The starting design is a 69-residue minibinder that lays its second and third helices against an RNA binding protein from an unclassified Caudoviricetes virus.

Target sequence: MFKQGDRVKVVKKHHSHVGAEGTVELVYEDRNTFLVKLDGQESMAGFFGDELELVENRVRLTIEVQGSEDSSFVGGDWTPEEIETLVKFAKLVNKVAQSGLQPRIEISRDGEKIVRWDD

Starting binder sequence: DEDAEIERLERFAAALAAKNGKAKFLLEAIRTVYAAARDAEDDDDDDDDDEEMYETILDFLEILERAYQ

Predicted starting complex, target first:
């Protein structure tokens, strides 16, 4: 179900840490028990497998949307599925833009451009 | 309903601009692609082009809704 190193979120209703995220540190598969180091906590907490949900990997992107006279920036942490959609949308915007008056989008990861205005 | 989708787009753009002025041109980008999808629909061309554009806009809106609730 979960393994050491997985990022997880507490989904147990009425738990004091519901919604908190952490990293699985120890796995006791024979007891369906997982010790999780919750972010911001000093010690691990134990959970059953049905009390946790896997958190998908997220990648930080910066999205620059250039308008007619200035630019807007939107950042965030995105899953791979969301990134696929963001890239597809950005490329569509850039494809349909026919003048400097229509908006264009660049997307960057760690300073490296993965979608360029004129590509 | 397409009218509901247009209202949803405008509500998101207003909420985004109010919370994050750095995203003000996202509405312009959405409207540009929406206009292109409308043009593709009117040309009697292959329906796949306009359907793909609409799907891309809707998928993008779902991401924005989650991110800026």
């Amino acid at each position: 179900m979960f393994k050491q190193g997985d990022r997880v979120k507490v989904v147990k209703k009425h738990h004091s840490h519901v919604g908190a995220e952490g990293t699985v540190e120890l796995v006791y598969e024979d007891r369906n028990t997982f010790l999780v180091k919750l972010d911001g906590q000093e010690s691990m907490a134990g959970f059953f497998g049905d009390e946790l949900e896997l958190v998908e990997n997220r990648v930080r992107l910066t999205i620059e949307v250039q308008g007619s006279e200035d630019s807007s920036f939107v950042g965030g942490d995105w899953t791979p599925e969301e990134i696929e959609t963001l890239v597809k949308f950005a490329k569509l915007v850039n494809k349909v833009a026919q003048s400097g008056l229509q908006p264009r989008i660049e997307i960057s990861r760690d300073g490296e451009k993965i979608v360029r205005w004129d590509d | 309903d397409e009218d509901a989708e247009i209202e949803r787009l405008e509500r998101f753009a207003a909420a985004l601009a109010a919370k994050n002025g750095k995203a003000k041109f996202l509405l312009e980008a959405i409207r540009t692609v929406y206009a292109a999808a409308r043009d593709a629909e009117d040309d009697d061309d292959d329906d796949d082009d306009d359907e793909e554009m609409y799907e891309t806009i809707l998928d993008f809106l779902e991401i924005l809704e989650r991110a800026y609730q």

On binder helix 2, Phe25 and Leu26 lie over the target's strands around Val65, Ser72 and Val74, while Ala29, Ile30 and Val33 cover a hydrophobic patch formed by target Phe89, Leu92, Val93 and Pro103. Binder helix 3 follows a target helix, with Thr56 and Phe60 against target Phe89 and salt bridges at either end. All structures and effects described here come from computation, and none has been measured experimentally. Each variant is built on the best design so far, called the template.

## Variant 1: position 52

Binder Glu52 to Arg underperforms the starting design in silico by a wide margin. Glu52, on helix 3, forms a salt bridge with target Lys88, whereas the arginine variant cannot be placed reliably on the target. Turning an attraction into a repulsion is a likely cause. The starting design remains the template.

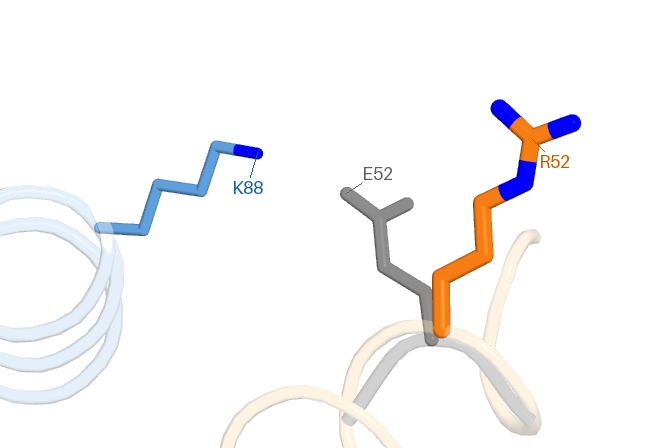
Binder Glu52 to Arg is shown beside target Lys88, with the old side chain in gray, the new one in orange and the target residue in blue. The close-ups each come from a single predicted structure, whose polar contacts are dashed; the text goes by what most predictions agree on, which may be fewer bonds.

## Variant 2: positions 22, 56 and 67

With Lys22 to Glu, Thr56 to Ile and Ala67 to Arg, the binder outperforms the template in silico. Position 22 trades a backbone hydrogen bond to target Ser72 for contact with target Val74. Ile56 keeps the threonine's neighbours, target Lys88, Phe89 and Leu92, and its fully nonpolar side chain plausibly suits them better. Arg67 stays against target Trp78 and adds a hydrogen bond to the backbone of Asp77. The unchanged binder Glu28 also gains contact with target Gly67 and hydrogen bonds to Ser68. The credit cannot be divided among the substitutions, and all three are carried forward.

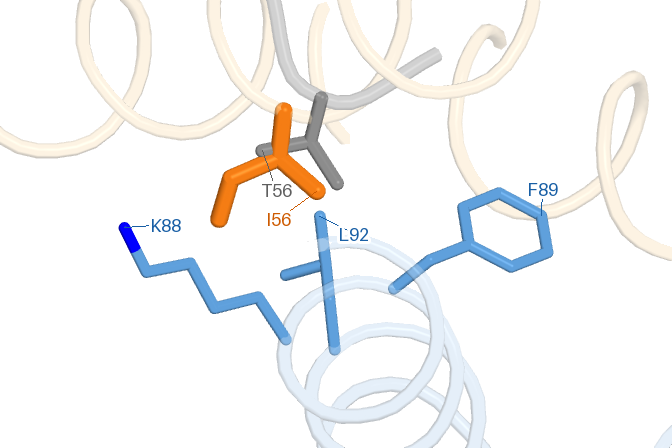
Binder Thr56 to Ile is shown with target Lys88, Phe89 and Leu92.

## Variant 3: position 28

Binder Glu28 to Lys performs about level with the template in silico. The hydrogen bonds from this helix 2 position to target Ser68 disappear, along with the Gly67 contact, and the lysine only grazes target Ser68 and Pro103. Since even a charge reversal is tolerated, those polar contacts appear to contribute little. The template keeps Glu28.

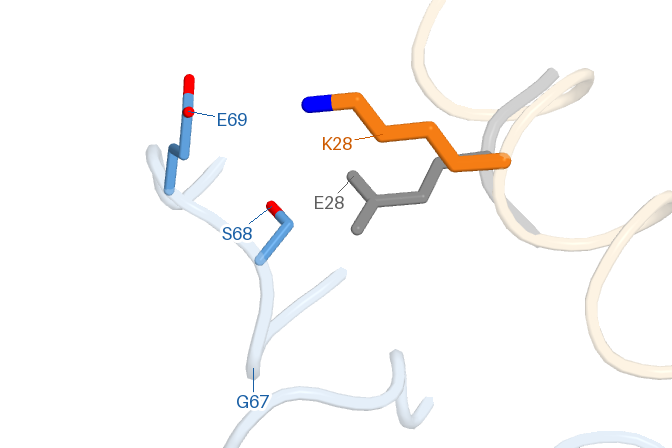
Binder Glu28 to Lys is shown near target Gly67, Ser68 and Glu69.

## Variant 4: positions 29, 30 and 50

Ala29 to Pro, Ile30 to Val and Asp50 to Val together give a binder that outperforms the template in silico. Pro29 retains the alanine's contacts with target Phe89, Val93 and Pro103 and extends to Val65 and Ile105. Proline usually strains a helix, but here its compact ring may fill a hydrophobic hollow. Val30 stays against target Phe89, which binder Val33 now also meets, while binder Phe25 leaves target Asp70. Position 50 has no consistent target contact before or after. The individual effects are unresolved, and all three substitutions enter the template.

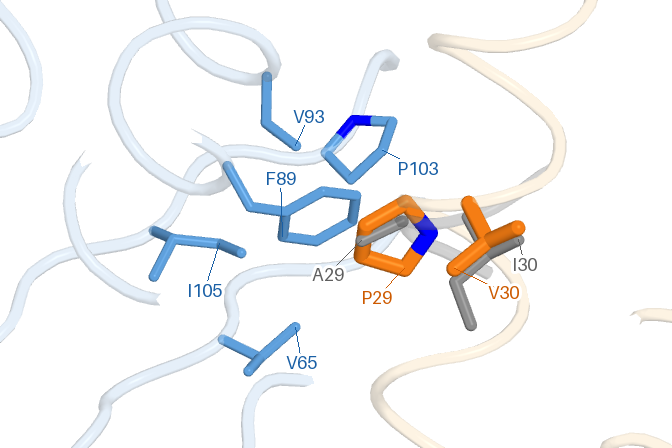
Binder Ala29 to Pro and Ile30 to Val are shown among target Val65, Phe89, Val93, Pro103 and Ile105.

## Variant 5: positions 22, 29 and 67

A binder carrying Glu22 to Asp, Pro29 to Leu and Arg67 to Ile greatly underperforms in silico. The shorter Asp22 loses target Val74 and only skims Phe73. Leu29 keeps most of the proline's neighbours but loses target Val65. Ile67 meets target Trp78 and Glu82, yet its side chain cannot hydrogen bond to Asp77. Binder Glu28 also parts from target Ser68. Several small losses may be adding up, and the template is unchanged.

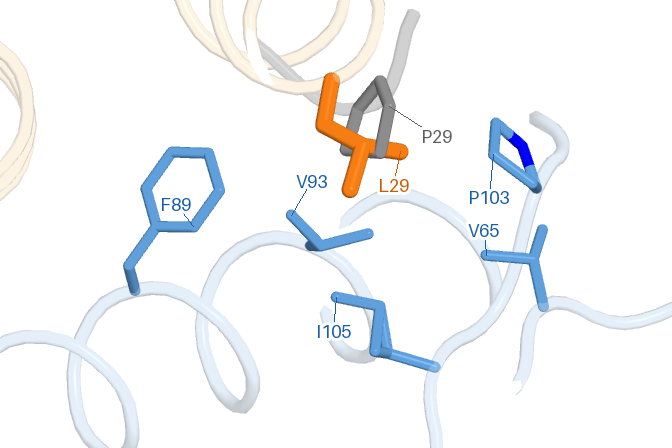
Binder Pro29 to Leu is shown with target Val65, Phe89, Val93, Pro103 and Ile105.

## Variant 6: position 25

Binder Phe25 to Ile, made alone, outperforms the template in silico. In the template, the phenylalanine rests only against target Ser72. Isoleucine keeps that contact and reaches target Val65 and Val74, and the adjacent binder Leu26 gains target Ile63. A branched aliphatic side chain seems to fit these strand valines better than a flat ring does. The gain comes although binder Glu28 loses its hydrogen bonds to target Ser68, again suggesting that they are dispensable. Ile25 joins the template.

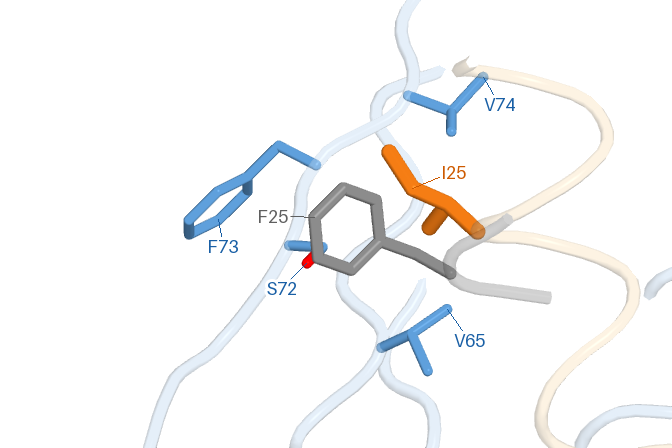
Binder Phe25 to Ile is shown against target Val65, Ser72, Phe73 and Val74.

## Variant 7: positions 22, 56 and 68

After Glu22 to Gln, Ile56 to Val and Tyr68 to Ala, the binder underperforms heavily in silico. Gln22 still meets target Val74, and Val56 still meets target Lys88, Phe89 and Leu92. Ala68 gives up the tyrosine's faint contact with target Val74 and Trp78. Elsewhere, binder Val33 loses target Phe89, while binder Arg66 and Arg67 gain salt bridges to target Glu82. Reduced hydrophobic bulk may matter, but the contacts do not readily explain so large a drop. Nothing is kept.

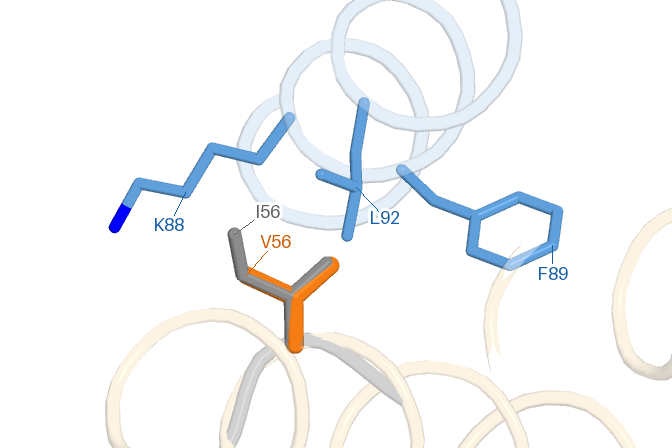
Binder Ile56 to Val is shown with target Lys88, Phe89 and Leu92.

## Variant 8: position 32

Binder Thr32 to Val roughly matches the template in silico. The threonine sits at the fringe of target Val96, Gln102 and Pro103, and the similarly shaped valine settles more firmly against Pro103. Extra nonpolar contact at this loop apparently brings little, so Thr32 stays.

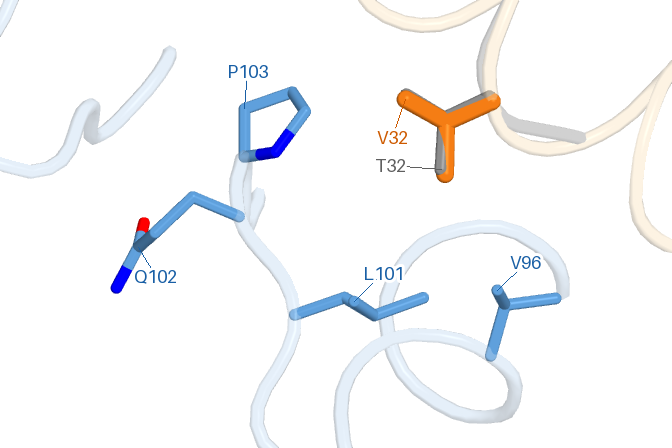
Binder Thr32 to Val is shown near target Val96, Leu101, Gln102 and Pro103.

## Variant 9: positions 22, 59 and 60

The combination of binder Glu22 to Met, Asp59 to Arg and Phe60 to Leu underperforms in silico. Met22 adds target Trp78 to its Val74 contact. On helix 3, Arg59 brings a positive charge close to target Lys88, where the aspartate merely brushed Thr85, and Leu60 holds target Phe89 but loses Leu86. Binder Leu26 also loses target Ile63 and Val74. Repulsion and thinner packing are both plausible causes, and the template stands.

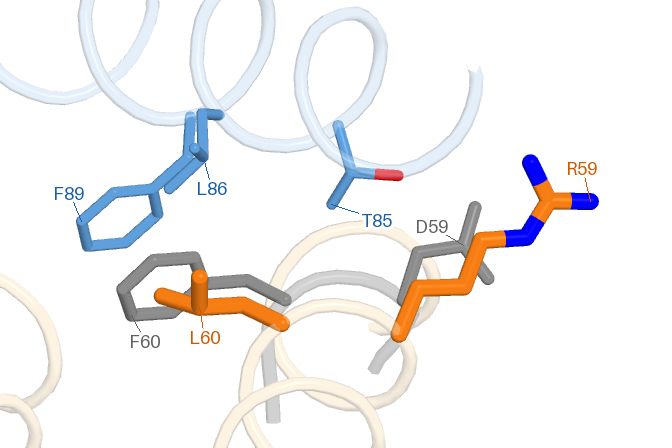
Binder Phe60 to Leu and Asp59 to Arg are shown with target Thr85, Leu86 and Phe89.

## Variant 10: positions 28, 56 and 60

Binder Glu28 to Ser, Ile56 to Phe and Phe60 to Leu jointly underperform in silico by a large margin. No dependable binding arrangement emerges, so the new contacts are unknown. In the template, Glu28 is peripheral, whereas Ile56 and Phe60 both press against target Phe89. A ring at 56 might crowd the target helix while the smaller residue at 60 leaves a gap. The variant is set aside.

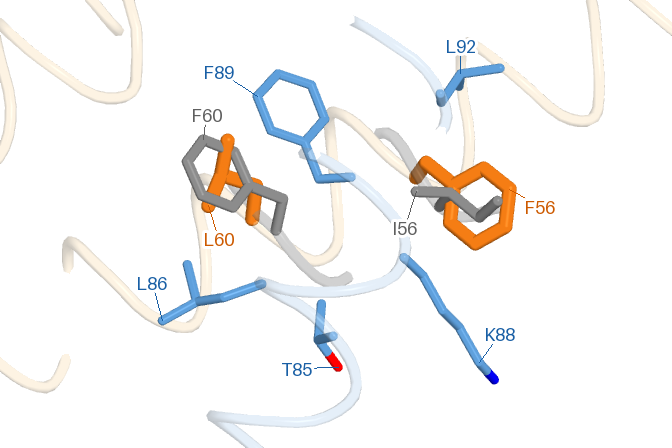
Binder Ile56 to Phe and Phe60 to Leu are shown with target Thr85, Leu86, Lys88, Phe89 and Leu92.

## Variant 11: positions 25, 59 and 67

With Ile25 to Val, Asp59 to Trp and Arg67 to Leu, the binder strongly underperforms in silico. Its position on the target becomes uncertain. Valine shortens the side chain that spans target Val65, Ser72 and Val74, tryptophan adds bulk near target Thr85, and leucine cannot supply the arginine's hydrogen bond to target Asp77. Any of these could contribute, and none is carried forward.

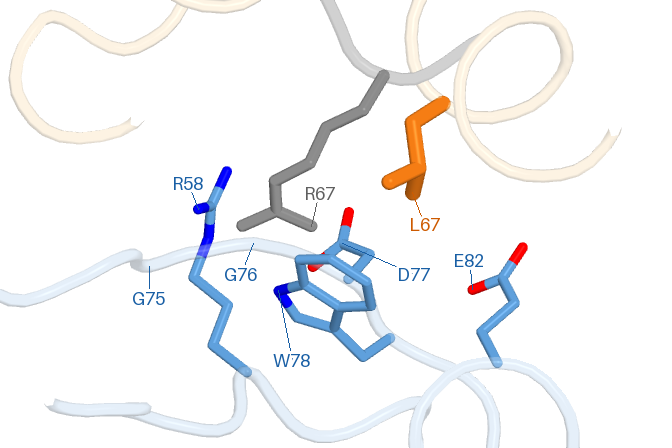
Binder Arg67 to Leu is shown near target Arg58, Asp77, Trp78 and Glu82.

## Variant 12: positions 22, 28 and 33

Glu22 to Ala, Glu28 to Ile and Val33 to Ile, all on binder helix 2, greatly underperform the template in silico. Ala22 loses target Val74, Ile28 gains target Pro103, and Ile33 only grazes target Phe89 and Val93, where valine sat firmly against both and against Leu92. The binder shifts, and its Ile25 and Leu26 lose contacts with the target's strands. New salt bridges to target Glu82 and Lys95 apparently fail to make up for the disturbed packing. The template is retained.

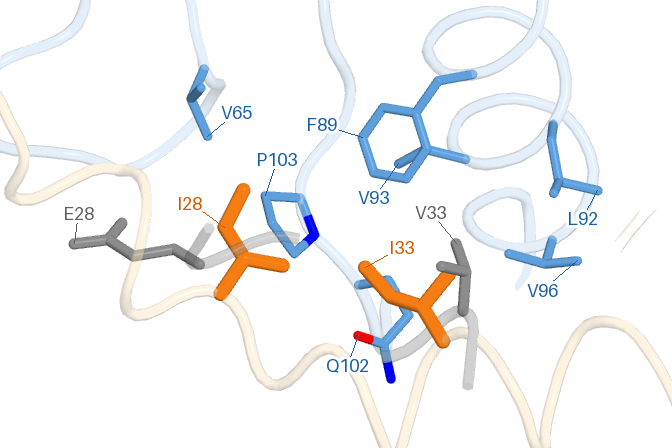
Binder Val33 to Ile and Glu28 to Ile are shown with target Val65, Phe89, Leu92, Val93 and Pro103.

## Variant 13: positions 25, 26 and 30

The binder with Ile25 to His, Leu26 to Ile and Val30 to Leu underperforms in silico. The more polar His25 keeps target Ser72 but loses Val65 and Val74. Ile26 gives up target Ile63, Val74 and Trp78 for a glancing contact with Val65, while Leu30 still meets target Phe89. Poorer coverage of the strands is the likeliest explanation, though no substitution is isolated. None is adopted.

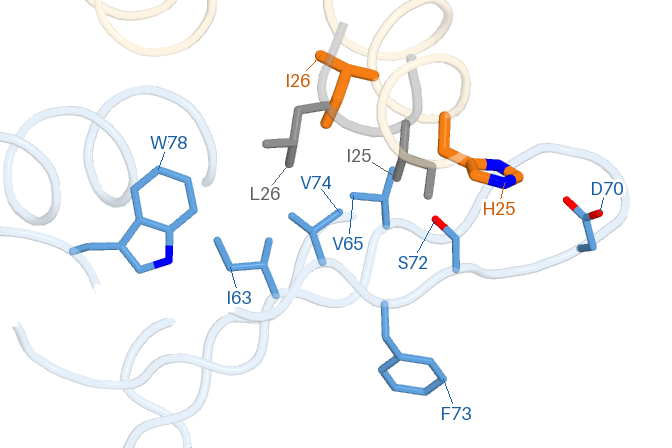
Binder Ile25 to His and Leu26 to Ile are shown with target Ile63, Val65, Ser72, Val74 and Trp78.

## Variant 14: positions 29, 57 and 59

Binder Pro29 to Arg, Ile57 to Ala and Asp59 to Ser underperform severely in silico. Arg29 forms a salt bridge with target Asp70 and keeps Phe89 and Val93, but loses Val65, Pro103 and Ile105. Binder Ile25 also leaves its strand contacts for target Asp70. Ala57 loses a marginal contact with target Leu92, and Ser59 remains at the edge of target Thr85. A long, charged side chain probably suits the hollow around position 29 poorly, although the other substitutions may share the cost. The template is unchanged.

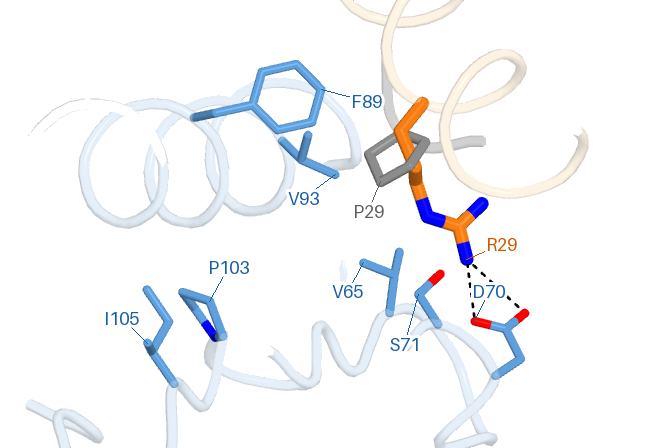
Binder Pro29 to Arg is shown with target Val65, Asp70, Phe89, Val93, Pro103 and Ile105.

## Variant 15: position 32

Binder Thr32 to Ser is on a par with the template in silico. Serine rests against target Pro103, replacing the threonine's light contacts with Val96, Gln102 and Pro103. As valine is also neutral here, this position seems indifferent to polarity among small side chains. Thr32 is kept.

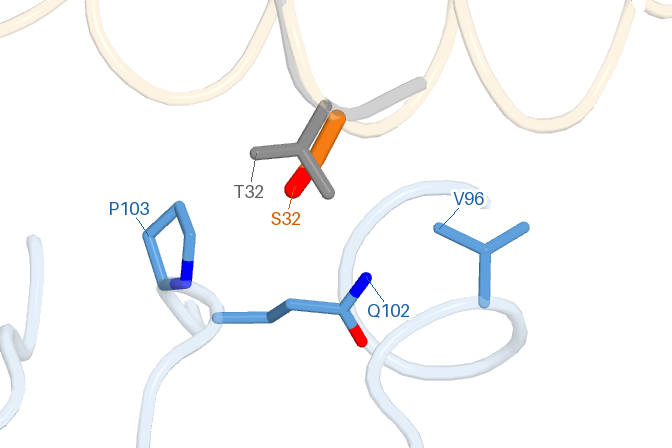
Binder Thr32 to Ser is shown beside target Val96, Gln102 and Pro103.

## Variant 16: position 29

On its own, binder Pro29 to Ile underperforms in silico. Isoleucine preserves contact with target Val65, Phe89, Val93 and Ile105 but loses Pro103, and binder Leu26 separates from target Ile63. Hydrophobicity alone therefore seems insufficient, and proline's compact shape or its effect on the backbone may be what fits. Pro29 remains.

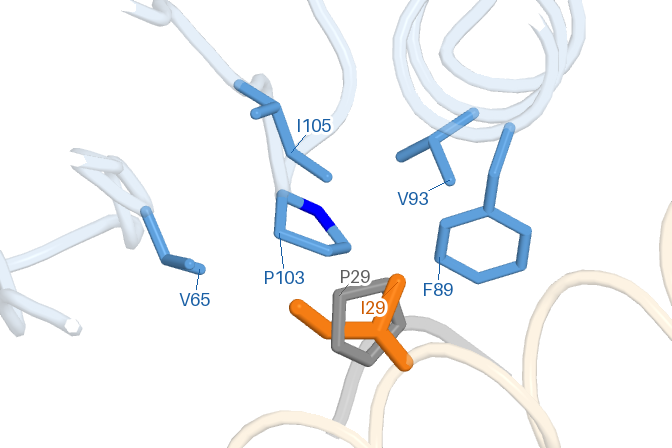
Binder Pro29 to Ile is shown among target Val65, Phe89, Val93, Pro103 and Ile105.

## Variant 17: positions 22, 26 and 68

Glu22 to Asp, Leu26 to Gln and Tyr68 to Lys yield a binder that underperforms by a wide margin in silico. The modelled complex is too uncertain to show new contacts. In the template, Leu26 lies against target Ile63, Val74 and Trp78, with binder Glu22 and Tyr68 bordering the same patch. Burying a polar amide there would probably be costly, though the other substitutions may also matter. All three are dropped.

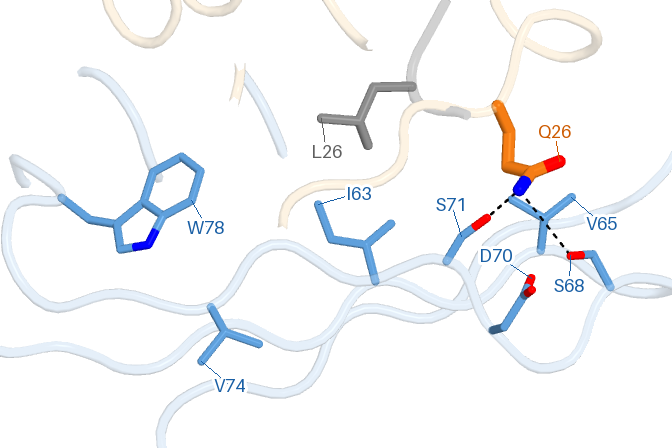
Binder Leu26 to Gln is shown with target Ile63, Val65, Val74 and Trp78.

## Variant 18: position 26

Binder Leu26 to Ala greatly underperforms the template in silico. Alanine no longer reaches target Ile63, Val74 or Trp78, and binder Glu22 loses target Val74 as well. A new salt bridge from binder Arg66 to target Glu82 does not rescue the variant. This isolated substitution points to Leu26 as a hydrophobic anchor, and the template keeps it.

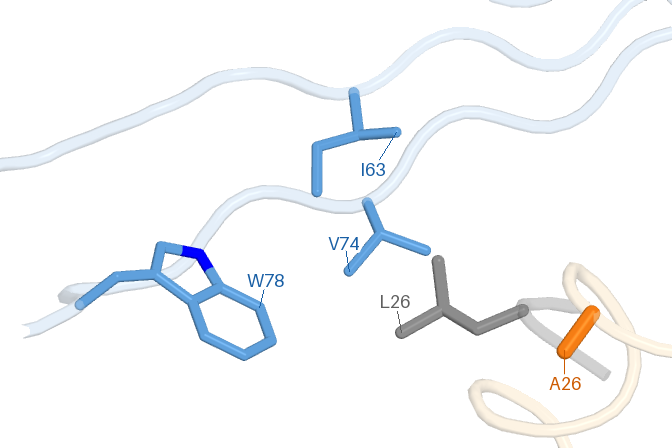
Binder Leu26 to Ala is shown with target Ile63, Val74 and Trp78.

## Variant 19: positions 30, 63 and 67

With Val30 to Ser, Ile63 to Leu and Arg67 to Leu, the binder underperforms heavily in silico. It finds no trustworthy placement, so only the old contacts offer clues. Serine puts a hydroxyl where valine met target Phe89, Leu63 alters the branching against target Glu82 and Thr85, and Leu67 removes the side chain that hydrogen bonds to target Asp77. Their effects cannot be separated, and the template stays.

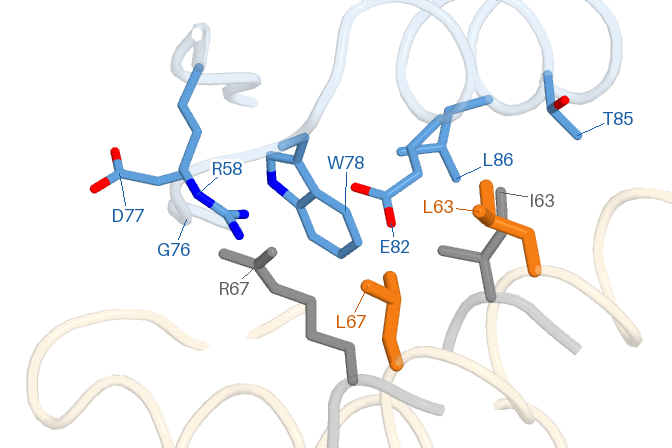
Binder Arg67 to Leu and Ile63 to Leu are shown with target Arg58, Asp77, Trp78, Glu82 and Thr85.

## The resulting design

The best design is variant 6, which far outperforms the starting design in silico and has a confidently predicted interface. It carries Lys22 to Glu, Phe25 to Ile, Ala29 to Pro, Ile30 to Val, Asp50 to Val, Thr56 to Ile and Ala67 to Arg.

Final binder sequence: DEDAEIERLERFAAALAAKNGEAKILLEPVRTVYAAARDAEDDDDDDDDVEEMYEIILDFLEILERRYQ

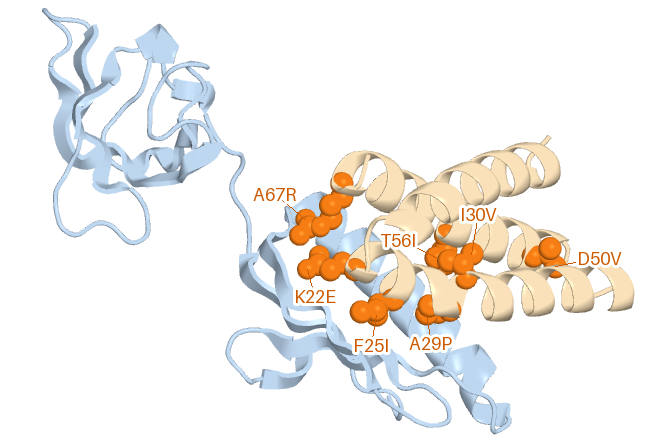
The whole final complex is shown with the target in pale blue, the binder in pale orange and the side chains that differ from the start as orange spheres.

## What this target wants from a binder

The predictions favor a closely fitted hydrophobic surface running from the target's strands to its helix around Phe89. On binder helix 2, single substitutions give the clearest evidence: isoleucine at 25 over target Val65 and Val74, leucine at 26 against target Ile63, Val74 and Trp78, and compact proline at 29 between target Val65, Phe89 and Pro103. Binder valines at 30 and 33 complete this face.

On binder helix 3, the favored design places Ile56 and Phe60 against target Phe89, Ile63 against target Glu82 and Thr85, and Arg67 where it can hydrogen bond to the backbone of target Asp77, despite the nearby positive charge of target Arg58. These preferences, like that for binder Glu22, rest on combined substitutions and are less certain. Binder positions 28 and 32 tolerate the single changes tried.

The predictions argue against shrinking binder Leu26, placing an aromatic ring at 25 or a larger side chain at 29, and putting positive charge near target Lys88, especially at binder position 52. Variants with polar residues in the hydrophobic face also fare poorly. Added salt bridges at the rim repeatedly accompany poorer variants, so predicted binding is better served by preserving the central nonpolar fit.